The binder covers one continuous face of the target, translation initiation factor IF-1, a small bacterial protein that helps start protein synthesis. This face combines a flexible, acidic N-terminal tail, a patch of neighbouring strands, and a loop with an exposed tyrosine. Every structure and outcome described here was computed; nothing was measured in a laboratory.

Target, IF-1: MAKEEQIELEGVIVDTLPNTMFRVKLDNGHVITAHISGKMRKFYIRILTGDRVKVEMSPYDLTKGRITFRMK

Starting binder, an antibody Fv with a heavy (VH) and a light (VL) variable domain: VH: EVQLVESGGGLVQPGGSLRLSCAASGFTDDAPVYHWVRQAPGKGLEWVARIITFANFIRYADSVKGRFTISADTSKNTAYLQMNSLRAEDTAVYYCAKPDGPTKATIMAVWGQGTLVTVSS VL: DIQMTQSPSSLSASVGDRVTITCRASQDLYVDGKYRLAWYQQKPGKAPKLLIYWASNLQSGVPSRFSGSGSGTDFTLTISSLQPEDFATYYCQQSAGSVYTFGQGTKVEIK

Predicted starting complex, target first:
């Protein structure tokens, strides 16, 4: 499996969706659908509207991302 | 109708500079990606650079790294290629290309007709 | 960088022939659930035109006589019944790496 550099961005949760998914407004105004990382799910990290998060994105699909960190 | 129009090509001496523009129109999708691809006379295609605009996420081919700069102005739906320290081997038709959707960001679905850059003394 | 090698470099064929062009990558092109391989057609003096993406998906507006197949490092573009407008140069292109590379091209000529 070839490894591609991931895009790391910050944004704010603007909506909660089913199946631990979230709508995130990135700092540049772009809106994506993101899921929480398996690590965050394993540690029961709760994410609410208004939370600031870090998101990883792949250059292959710019509509989706993975929330990797909840910021304070 | 979706359309890409390149401009800014011309004749330039070695060591010179040119700035290419790629104006996008008619796109209804959210694919914030521009590619530049060049083709030397009688030769094949060579990918040059890509920008993912909202993230300013940029990649260059090794052959142009350090000499070329890709940028975009999203308010104008336009990408640019600043070419410095031009060499004879940079002589080519330069194409701008875009995907037709954000799930296909690395796929060049829409192409302009190209702009010719000639680097000659 | 991932090198892309096309075969043959050129071929001569008649209208109605089945044409097969191959493309070999120096590395597996499977990334994020897709084979990151595309095929383009280019006629003299014109910009390239996308035919196939993700190795086997036909681009909208492309005739069904074009098809793509393959996996891993080996990929094939097939034209099932060559038409007069299909005489062109064909390129494969990978986007599995951090820089994208094209094959050297295959010129399809009238016999």
């Amino acid at each position: 499996m070839a490894k591609e550099e991931q895009i790391e961005l910050e944004g704010v949760i603007v909506d909660t969706l089913p199946n631990t998914m979230f709508r995130v407004k990135l700092d540049n105004g772009h809106v994506i659908t993101a899921h929480i990382s398996g690590k965050m799910r394993k540690f029961y990290i709760r994410i609410l509207t208004g939370d600031r998060v870090k998101v990883e994105m792949s250059p292959y699909d710019l509509t989706k991302g993975r929330i990797t960190f909840r910021m304070k | 109708e979706v359309q890409l129009v390149e401009s800014g090509g011309g004749l330039v001496q070695p060591g010179g500079s040119l700035r290419l523009s790629c104006a996008a129109s008619g796109f209804t999708d959210d694919a914030p990606v521009y590619h530049w691809v060049r083709q030397a006379p009688g030769k094949g295609l060579e990918w040059v650079a890509r920008i993912i605009t909202f993230a300013n996420f940029i990649r260059y081919a090794d052959s142009v790294k350090g000499r070329f700069t890709i940028s975009a102005d999203t308010s104008k739906n336009t990408a640019y290629l600043q070419m410095n320290s031009l060499r004879a081997e940079d002589t080519a038709v330069y194409y701008c290309a875009k995907p037709d959707g954000p799930t296909k960001a690395t796929i060049m679905a829409v192409w302009g007709q190209g702009t010719l850059v000639t680097v000659s003394s | 960088d991932i090198q892309m090698t096309q075969s043959p470099s050129s071929l001569s064929a008649s209208v109605g022939d089945r044409v097969t062009i191959t493309c070999r990558a120096s590395q597996d092109l499977y990334v994020d659930g897709k084979y990151r391989l595309a095929w383009y057609q280019q006629k003299p003096g014109k910009a390239p035109k996308l035919l196939i993406y993700w190795a086997s998906n036909l681009q909208s507006g492309v005739p069904s006589r074009f098809s793509g197949s393959g996996s891993g490092t080996d990929f094939t573009l097939t034209i099932s019944s060559l038409q007069p407008e299909d005489f062109a140069t064909y390129y494969c292109q990978q986007s599995a790496g951090s820089v994208y590379t094209f094959g050297q091209g295959t010129k399809v000529e009238i016999k």

Binder residues are numbered straight along each chain, not by an antibody scheme. At the start, VH F54 in CDR-H2 lay across the target's L9, L26, N28, H30, M57 and L62. Close by, VH F57 touched E5 and I7, while VH R59 formed a salt bridge with E5. CDR-H3 ran along the loop from Y60 to T63, and the VL loops gathered around Y60, with VL V31 also reaching A2. In each trial, one or two changes were made to the best design so far, the baseline. A variant replaced the baseline only if it was predicted to bind better.

## Trial 1: VH I52V

VH I52, in CDR-H2, rested against the target's P59 and L62. The change to valine trimmed one carbon from a greasy side chain. According to the prediction, I52V made the binder no better or worse at holding the target, so the baseline stayed as it was. V52 kept its contact with L62 but lost the one with P59. Valine is nearly as hydrophobic as isoleucine, which probably explains the small effect.

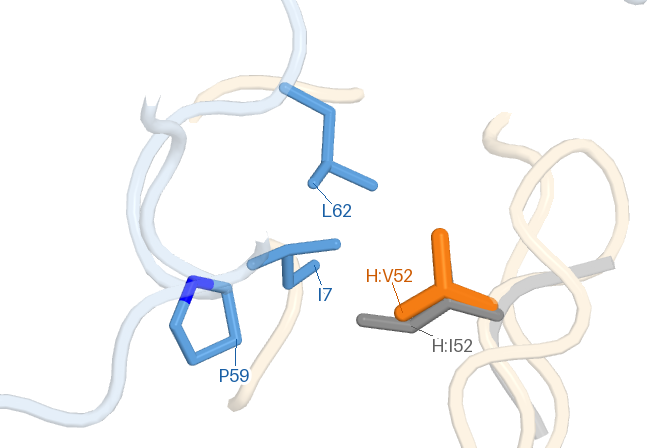
VH I52V beside target residues I7, P59 and L62, with the old side chain in gray, the new one in orange and the target in blue. Only one of the repeated predictions is pictured each time, with dashes for its possible hydrogen bonds; the description keeps to bonds found in a majority of the models.

## Trial 2: VH T103S

VH T103, in CDR-H3, sat against the target's D61. Serine keeps the hydroxyl but drops a methyl group. With T103S, predicted binding went up, and S103 entered the baseline. The new side chain made only faint contact with the stretch from Y60 to T63. Elsewhere, VH R50 gained a salt bridge with E4, and VH F57 now touched E4 too, while the backbone H-bond from VL S95 to Y60 was lost. Perhaps the smaller residue let the binder settle closer to the acidic tail.

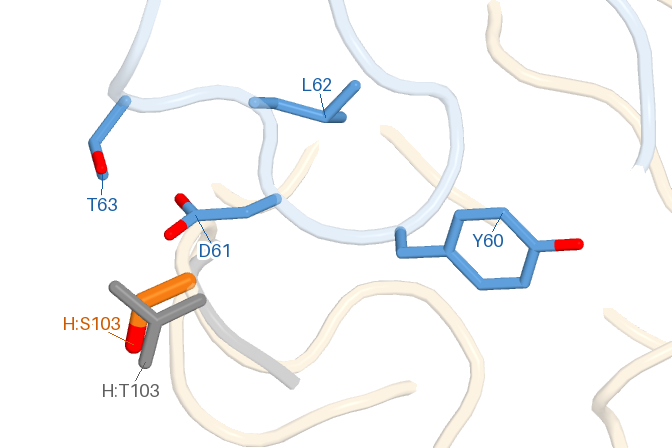
VH T103S beside target residues Y60, D61, L62 and T63.

## Trial 3: VH F54I and VL S98A

Two changes were made together. VH F54, in CDR-H2, covered the target's L9, N28, H30 and M57, and became isoleucine. VL S98, in CDR-L3, touched E4, and became alanine. In this variant, predicted recognition of the target was improved over the baseline, and both changes were carried forward. I54 kept only N28 and H30, and A98 had no lasting contact. However, VH D30 and A31 now reached H30, and VH A55 reached L9. The smaller residue at 54 may have made room for these neighbours, though the trial cannot divide the credit between the two changes.

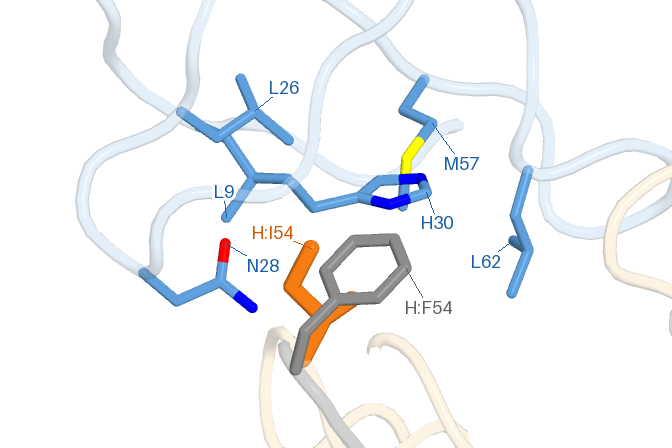
VH F54I beside target residues L9, L26, N28, H30, M57 and L62.

## Trial 4: VH R50K and VH T106S

VH R50, in CDR-H2, now only grazed the target's P59, and was changed to lysine, which is also positively charged. VH T106, in CDR-H3, lay against Y60 and was changed to serine. Together, the two changes were predicted to make binding no different, and the baseline was kept. K50 found no stable partner, while S106 stayed on Y60. Both swaps preserved the general character of the side chain, which fits the flat result.

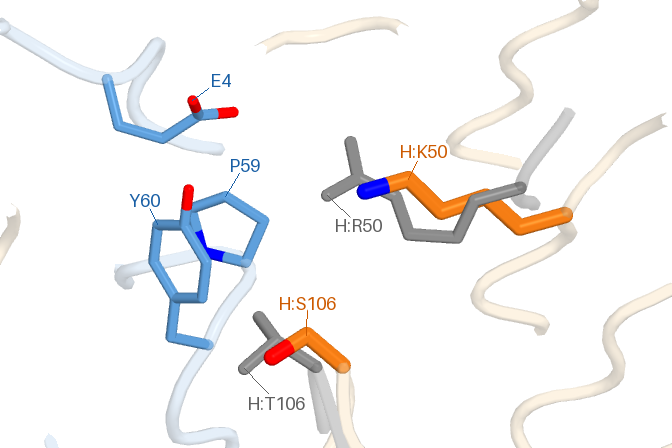
VH R50K and VH T106S beside target residues E4, P59 and Y60.

## Trial 5: VH S103T

This change restored the original threonine at VH 103, where serine had been making light contact with the target's Y60, D61 and T63. According to the prediction, S103T made the binder worse at holding the target, and serine stayed. T103 again pressed against D61, and two backbone H-bonds appeared, from VH I54 to N28 and from VL S95 to Y60. One between the backbones of VH A105 and Y60 disappeared. The extra methyl group may simply fit poorly beside a charged aspartate; the contact changes alone do not settle it.

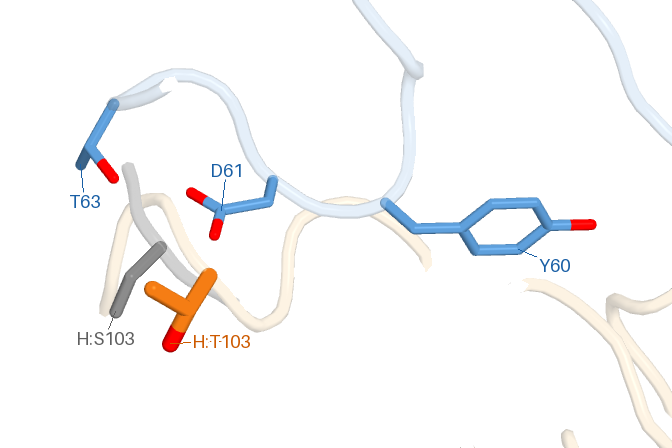
VH S103T beside target residues Y60, D61 and T63.

## Trial 6: VH I54R and VH T106D

Here VH I54, which touched the target's N28 and H30, became arginine, and VH T106, on Y60, became aspartate. With both changes in place, predicted binding went down by a large margin, and neither was kept. R54 still met N28 and H30 and added an H-bond to H30, while D106 remained against Y60. VH D30 and A31, however, both lost their hold on H30. Two uncharged side chains had become charged without either forming a salt bridge to the target, a likely cost, although the trial does not show which change did more harm.

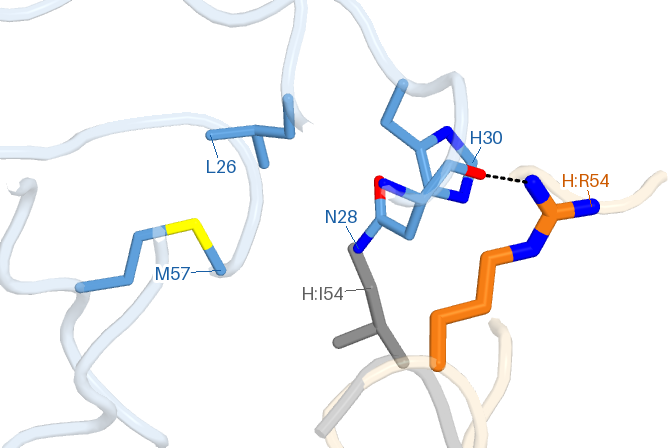
VH I54R beside target residues L26, N28, H30 and M57.

## Trial 7: VH I54F and VH F57H

The first change returned VH 54 from isoleucine, in contact with the target's N28 and H30, to the original phenylalanine. The second replaced VH F57, which touched E5, I7 and P59, with histidine. In this variant, predicted recognition of the target was poorer than in the baseline, which was left unchanged. F54 recovered a broad contact with L9, L26, N28, H30 and M57, and its backbone H-bond to N28. H57 met only E4 and I7. The contacts of VH D30 and A31 with H30 vanished again, possibly because the bulky ring crowded them out.

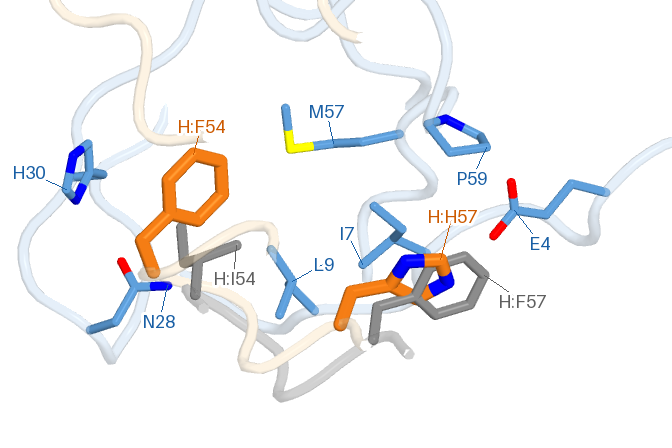
VH I54F and VH F57H beside target residues E4, I7, L9, N28, H30, M57 and P59.

## Trial 8: VL Y30P

VL Y30, in CDR-L1, had no lasting contact with the target. Proline is smaller and much more rigid. Adding Y30P to the binder was predicted to make binding weaker, and tyrosine was kept. P30 did gain a contact with A2, but its neighbour VL V31 let go of Y60. Proline restricts the backbone, so it may have shifted the loop enough to cost more than it gained.

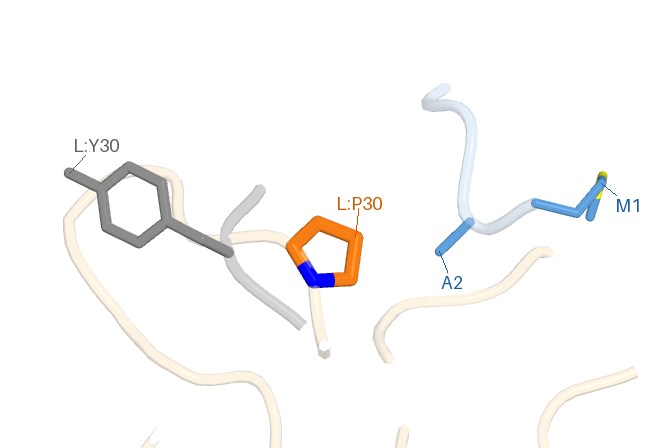
VL Y30P beside target residues M1 and A2.

## Trial 9: VH F57R and VL G97T

VH F57 lay against the target's E5, I7 and P59, and was changed to arginine. VL G97, in CDR-L3, brushed Y60, and was changed to threonine. According to the prediction, this pair made the binder better at holding the target, and both changes joined the baseline. R57 formed a salt bridge with E4 and H-bonds to the backbone of E5 and Q6, while still touching E5 and I7. T97 made only light contact with A2 and Y60. VL D32 also gained a salt bridge with K3. A positive charge facing an acidic tail is the likeliest source of the gain, though G97T was not tested apart from it.

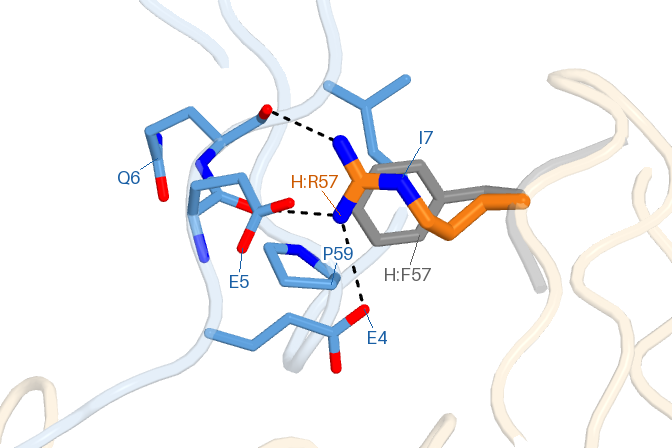
VH F57R beside target residues E4, E5, Q6, I7 and P59.

## Trial 10: VH I54L and VH R57I

VH I54, on the target's L26, N28 and H30, became leucine. VH R57, with its salt bridge to E4 and H-bonds to the backbone of E5 and Q6, became isoleucine. With these two changes, predicted binding went down, and the baseline stood. L54 reached L9, L26, H30 and M57 but left N28. I57 touched only I7, and the salt bridge between VH R59 and E5 was lost as well. Giving up a positive charge beside two glutamates probably hurt, whatever leucine contributed.

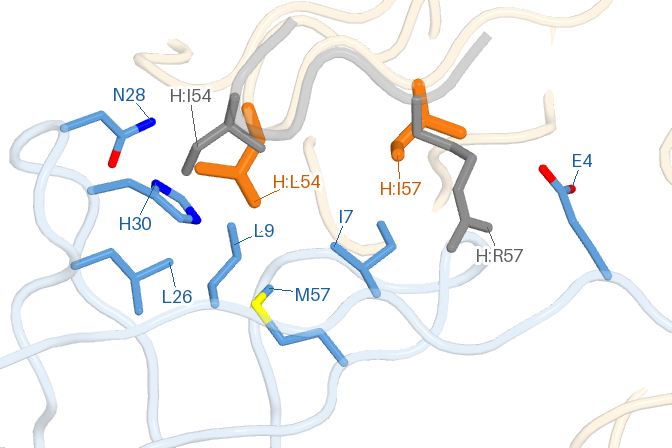
VH I54L and VH R57I beside target residues E4, I7, L9, L26, N28, H30 and M57.

## Trial 11: VL Q27N and VL S95N

VL Q27, in CDR-L1, made slight contact with the target's M1 and A2, and VL S95, in CDR-L3, with Y60. Both became asparagine. In this variant, predicted recognition of the target was equal to that of the baseline, which did not change. N27 kept a faint touch on M1 and N95 one on Y60. Polar residues had replaced polar residues at the thin edge of the interface, so little was at stake.

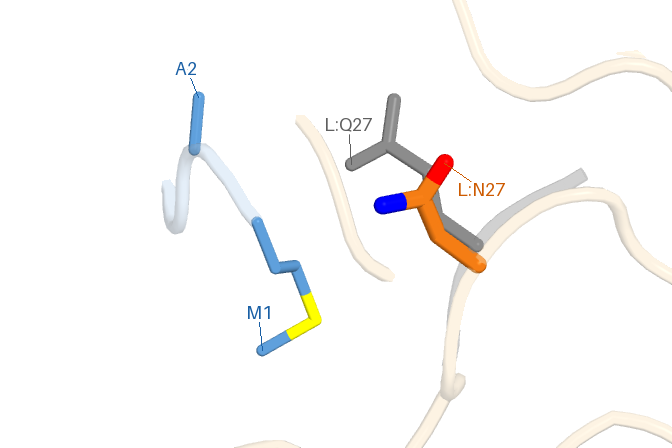
VL Q27N beside target residues M1 and A2.

## Trial 12: VH I52Y and VH R57K

VH I52, against the target's I7, P59 and L62, became tyrosine. VH R57, bound to E4 and to the backbone of E5 and Q6, became lysine. The pair was predicted to make binding weaker, and neither change was adopted. Y52 kept all three contacts and added an H-bond to the backbone of P59. K57 held a salt bridge with E5 but lost the one with E4 and both backbone H-bonds. Lysine has the charge but fewer H-bonding groups than arginine, which may account for the drop.

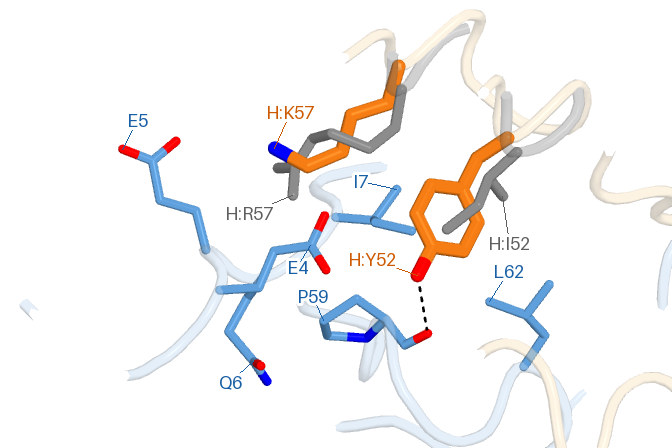
VH I52Y and VH R57K beside target residues E4, E5, Q6, I7, P59 and L62.

## Trial 13: VL S95A and VL T97S

VL S95 lightly touched the target's Y60, and VL T97 did the same with A2 and Y60. They became alanine and serine. According to the prediction, these changes made the binder no better or worse at holding the target, and the baseline remained. Both new residues kept the same faint contacts, so losing a hydroxyl at 95 and a methyl at 97 seems to have mattered little.

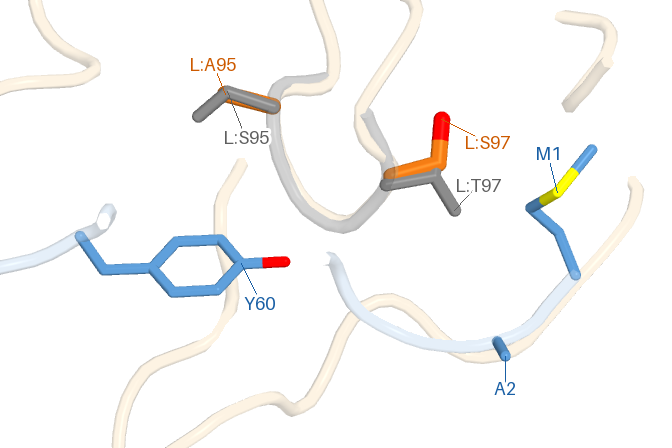
VL S95A and VL T97S beside target residues M1, A2 and Y60.

## Trial 14: VL R36Y and VL T97M

VL R36, in CDR-L1, lay against the target's Y60 and became tyrosine. VL T97, with its light touch on A2 and Y60, became methionine. With both changes, predicted binding stayed put, as did the baseline. Y36 held on to Y60, and M97 made firmer contact with A2, but VL A98 lost its contact with E4. The gain and the loss may have cancelled out.

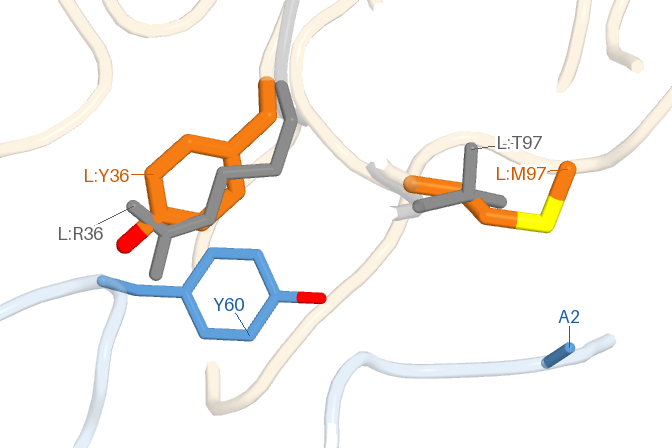
VL R36Y and VL T97M beside target residues A2 and Y60.

## Trial 15: VL S95A

This time the alanine at VL 95 was tried alone, in place of a serine that only skimmed the target's Y60. In the S95A variant, predicted recognition of the target was equal to that of the baseline, which was retained. A95 skimmed Y60 in the same way. The serine hydroxyl had no recorded bond to the target, so its removal probably cost nothing.

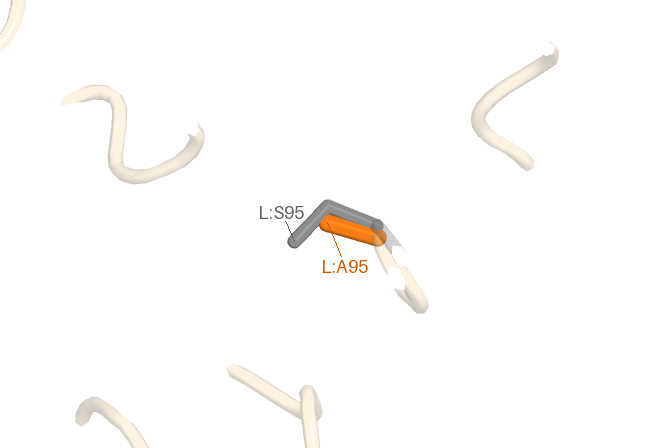
VL S95A, with no target residue close enough to be drawn.

## Trial 16: VL Y30R and VL R36N

VL Y30 lightly touched the target's M1 and became arginine. VL R36, against Y60, became asparagine. Adding both changes was predicted to make binding no different, and the baseline stayed. R30 had no stable contact, N36 only grazed Y60, and VL K34 came near the target's K64, which carries the same charge. The lost contacts were apparently worth little here.

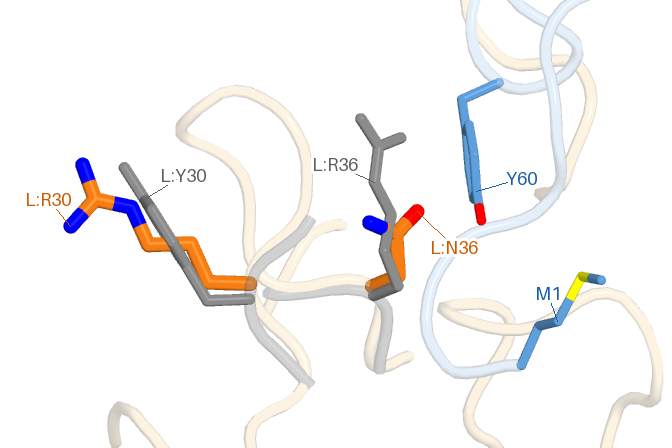
VL Y30R and VL R36N beside target residues M1 and Y60.

## Trial 17: VH I52V and VL A98F

VH I52, on the target's I7, P59 and L62, became valine once more. VL A98, which touched E4, became phenylalanine. According to the prediction, the pair made the binder much worse at holding the target, and both changes were dropped. V52 lost P59, while F98 spread over E5, P59 and Y60. The salt bridges from VH R50 and R57 to E4 both disappeared. The large ring may have disturbed this charged cluster, though A98F was not tested alone.

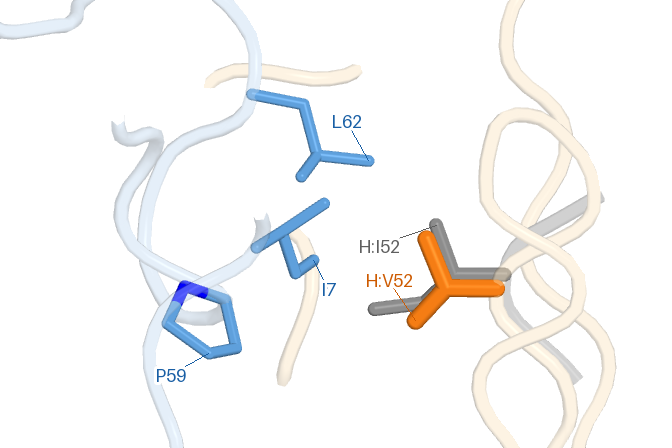
VH I52V beside target residues I7, P59 and L62.

The best design overall was therefore the one from trial 9, carrying VH F54I, F57R and T103S with VL G97T and S98A. It was predicted to bind far better than the start.

Final binder: VH: EVQLVESGGGLVQPGGSLRLSCAASGFTDDAPVYHWVRQAPGKGLEWVARIITIANRIRYADSVKGRFTISADTSKNTAYLQMNSLRAEDTAVYYCAKPDGPSKATIMAVWGQGTLVTVSS VL: DIQMTQSPSSLSASVGDRVTITCRASQDLYVDGKYRLAWYQQKPGKAPKLLIYWASNLQSGVPSRFSGSGSGTDFTLTISSLQPEDFATYYCQQSATAVYTFGQGTKVEIK

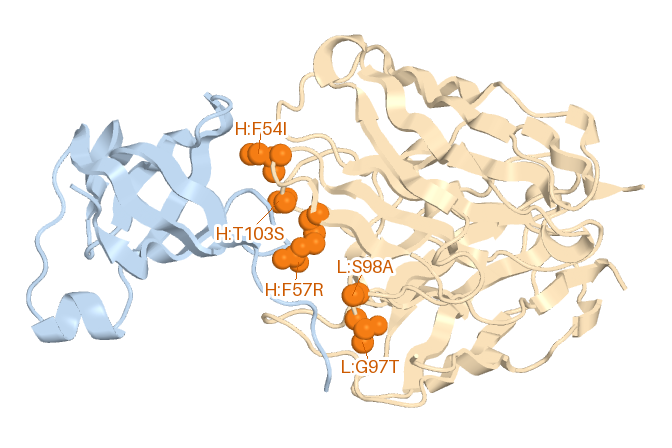
The whole final complex, with the target in pale blue, the binder in pale orange and the side chains that differ from the start as orange spheres.

## What this target wants from a binder

The predictions favor positive charge opposite the acidic tail. Arginine at VH 57 can serve E4, E5 and Q6 together, and the variants with phenylalanine, isoleucine or lysine there ranked lower, although each comparison included a second change. VH R50 and R59 support the same cluster, but lysine at 50 was tolerated when R50 had no salt bridge.

At VH 54, near N28 and H30, a mid-sized greasy residue is favored. Isoleucine outranked variants with phenylalanine, leucine or arginine, again always in pairs, and it leaves room for VH D30 and A31 to reach H30. VH 52 also suits a compact greasy side chain, with valine an even swap when tested alone.

The clearest lesson is at VH 103, beside D61, where serine beat threonine in both directions without any other change. Near Y60, VH 106 accepts threonine or serine, while aspartate appeared only in a much weaker pair.

On the light chain, VL 27, 36, 95 and 97 tolerated what was tried, so they offer freedom more than gain. Proline at VL 30 is best avoided, and a large aromatic at VL 98 is suspect. More contact did not always mean better predicted binding: what counted was whether a new side chain left its neighbours' contacts intact.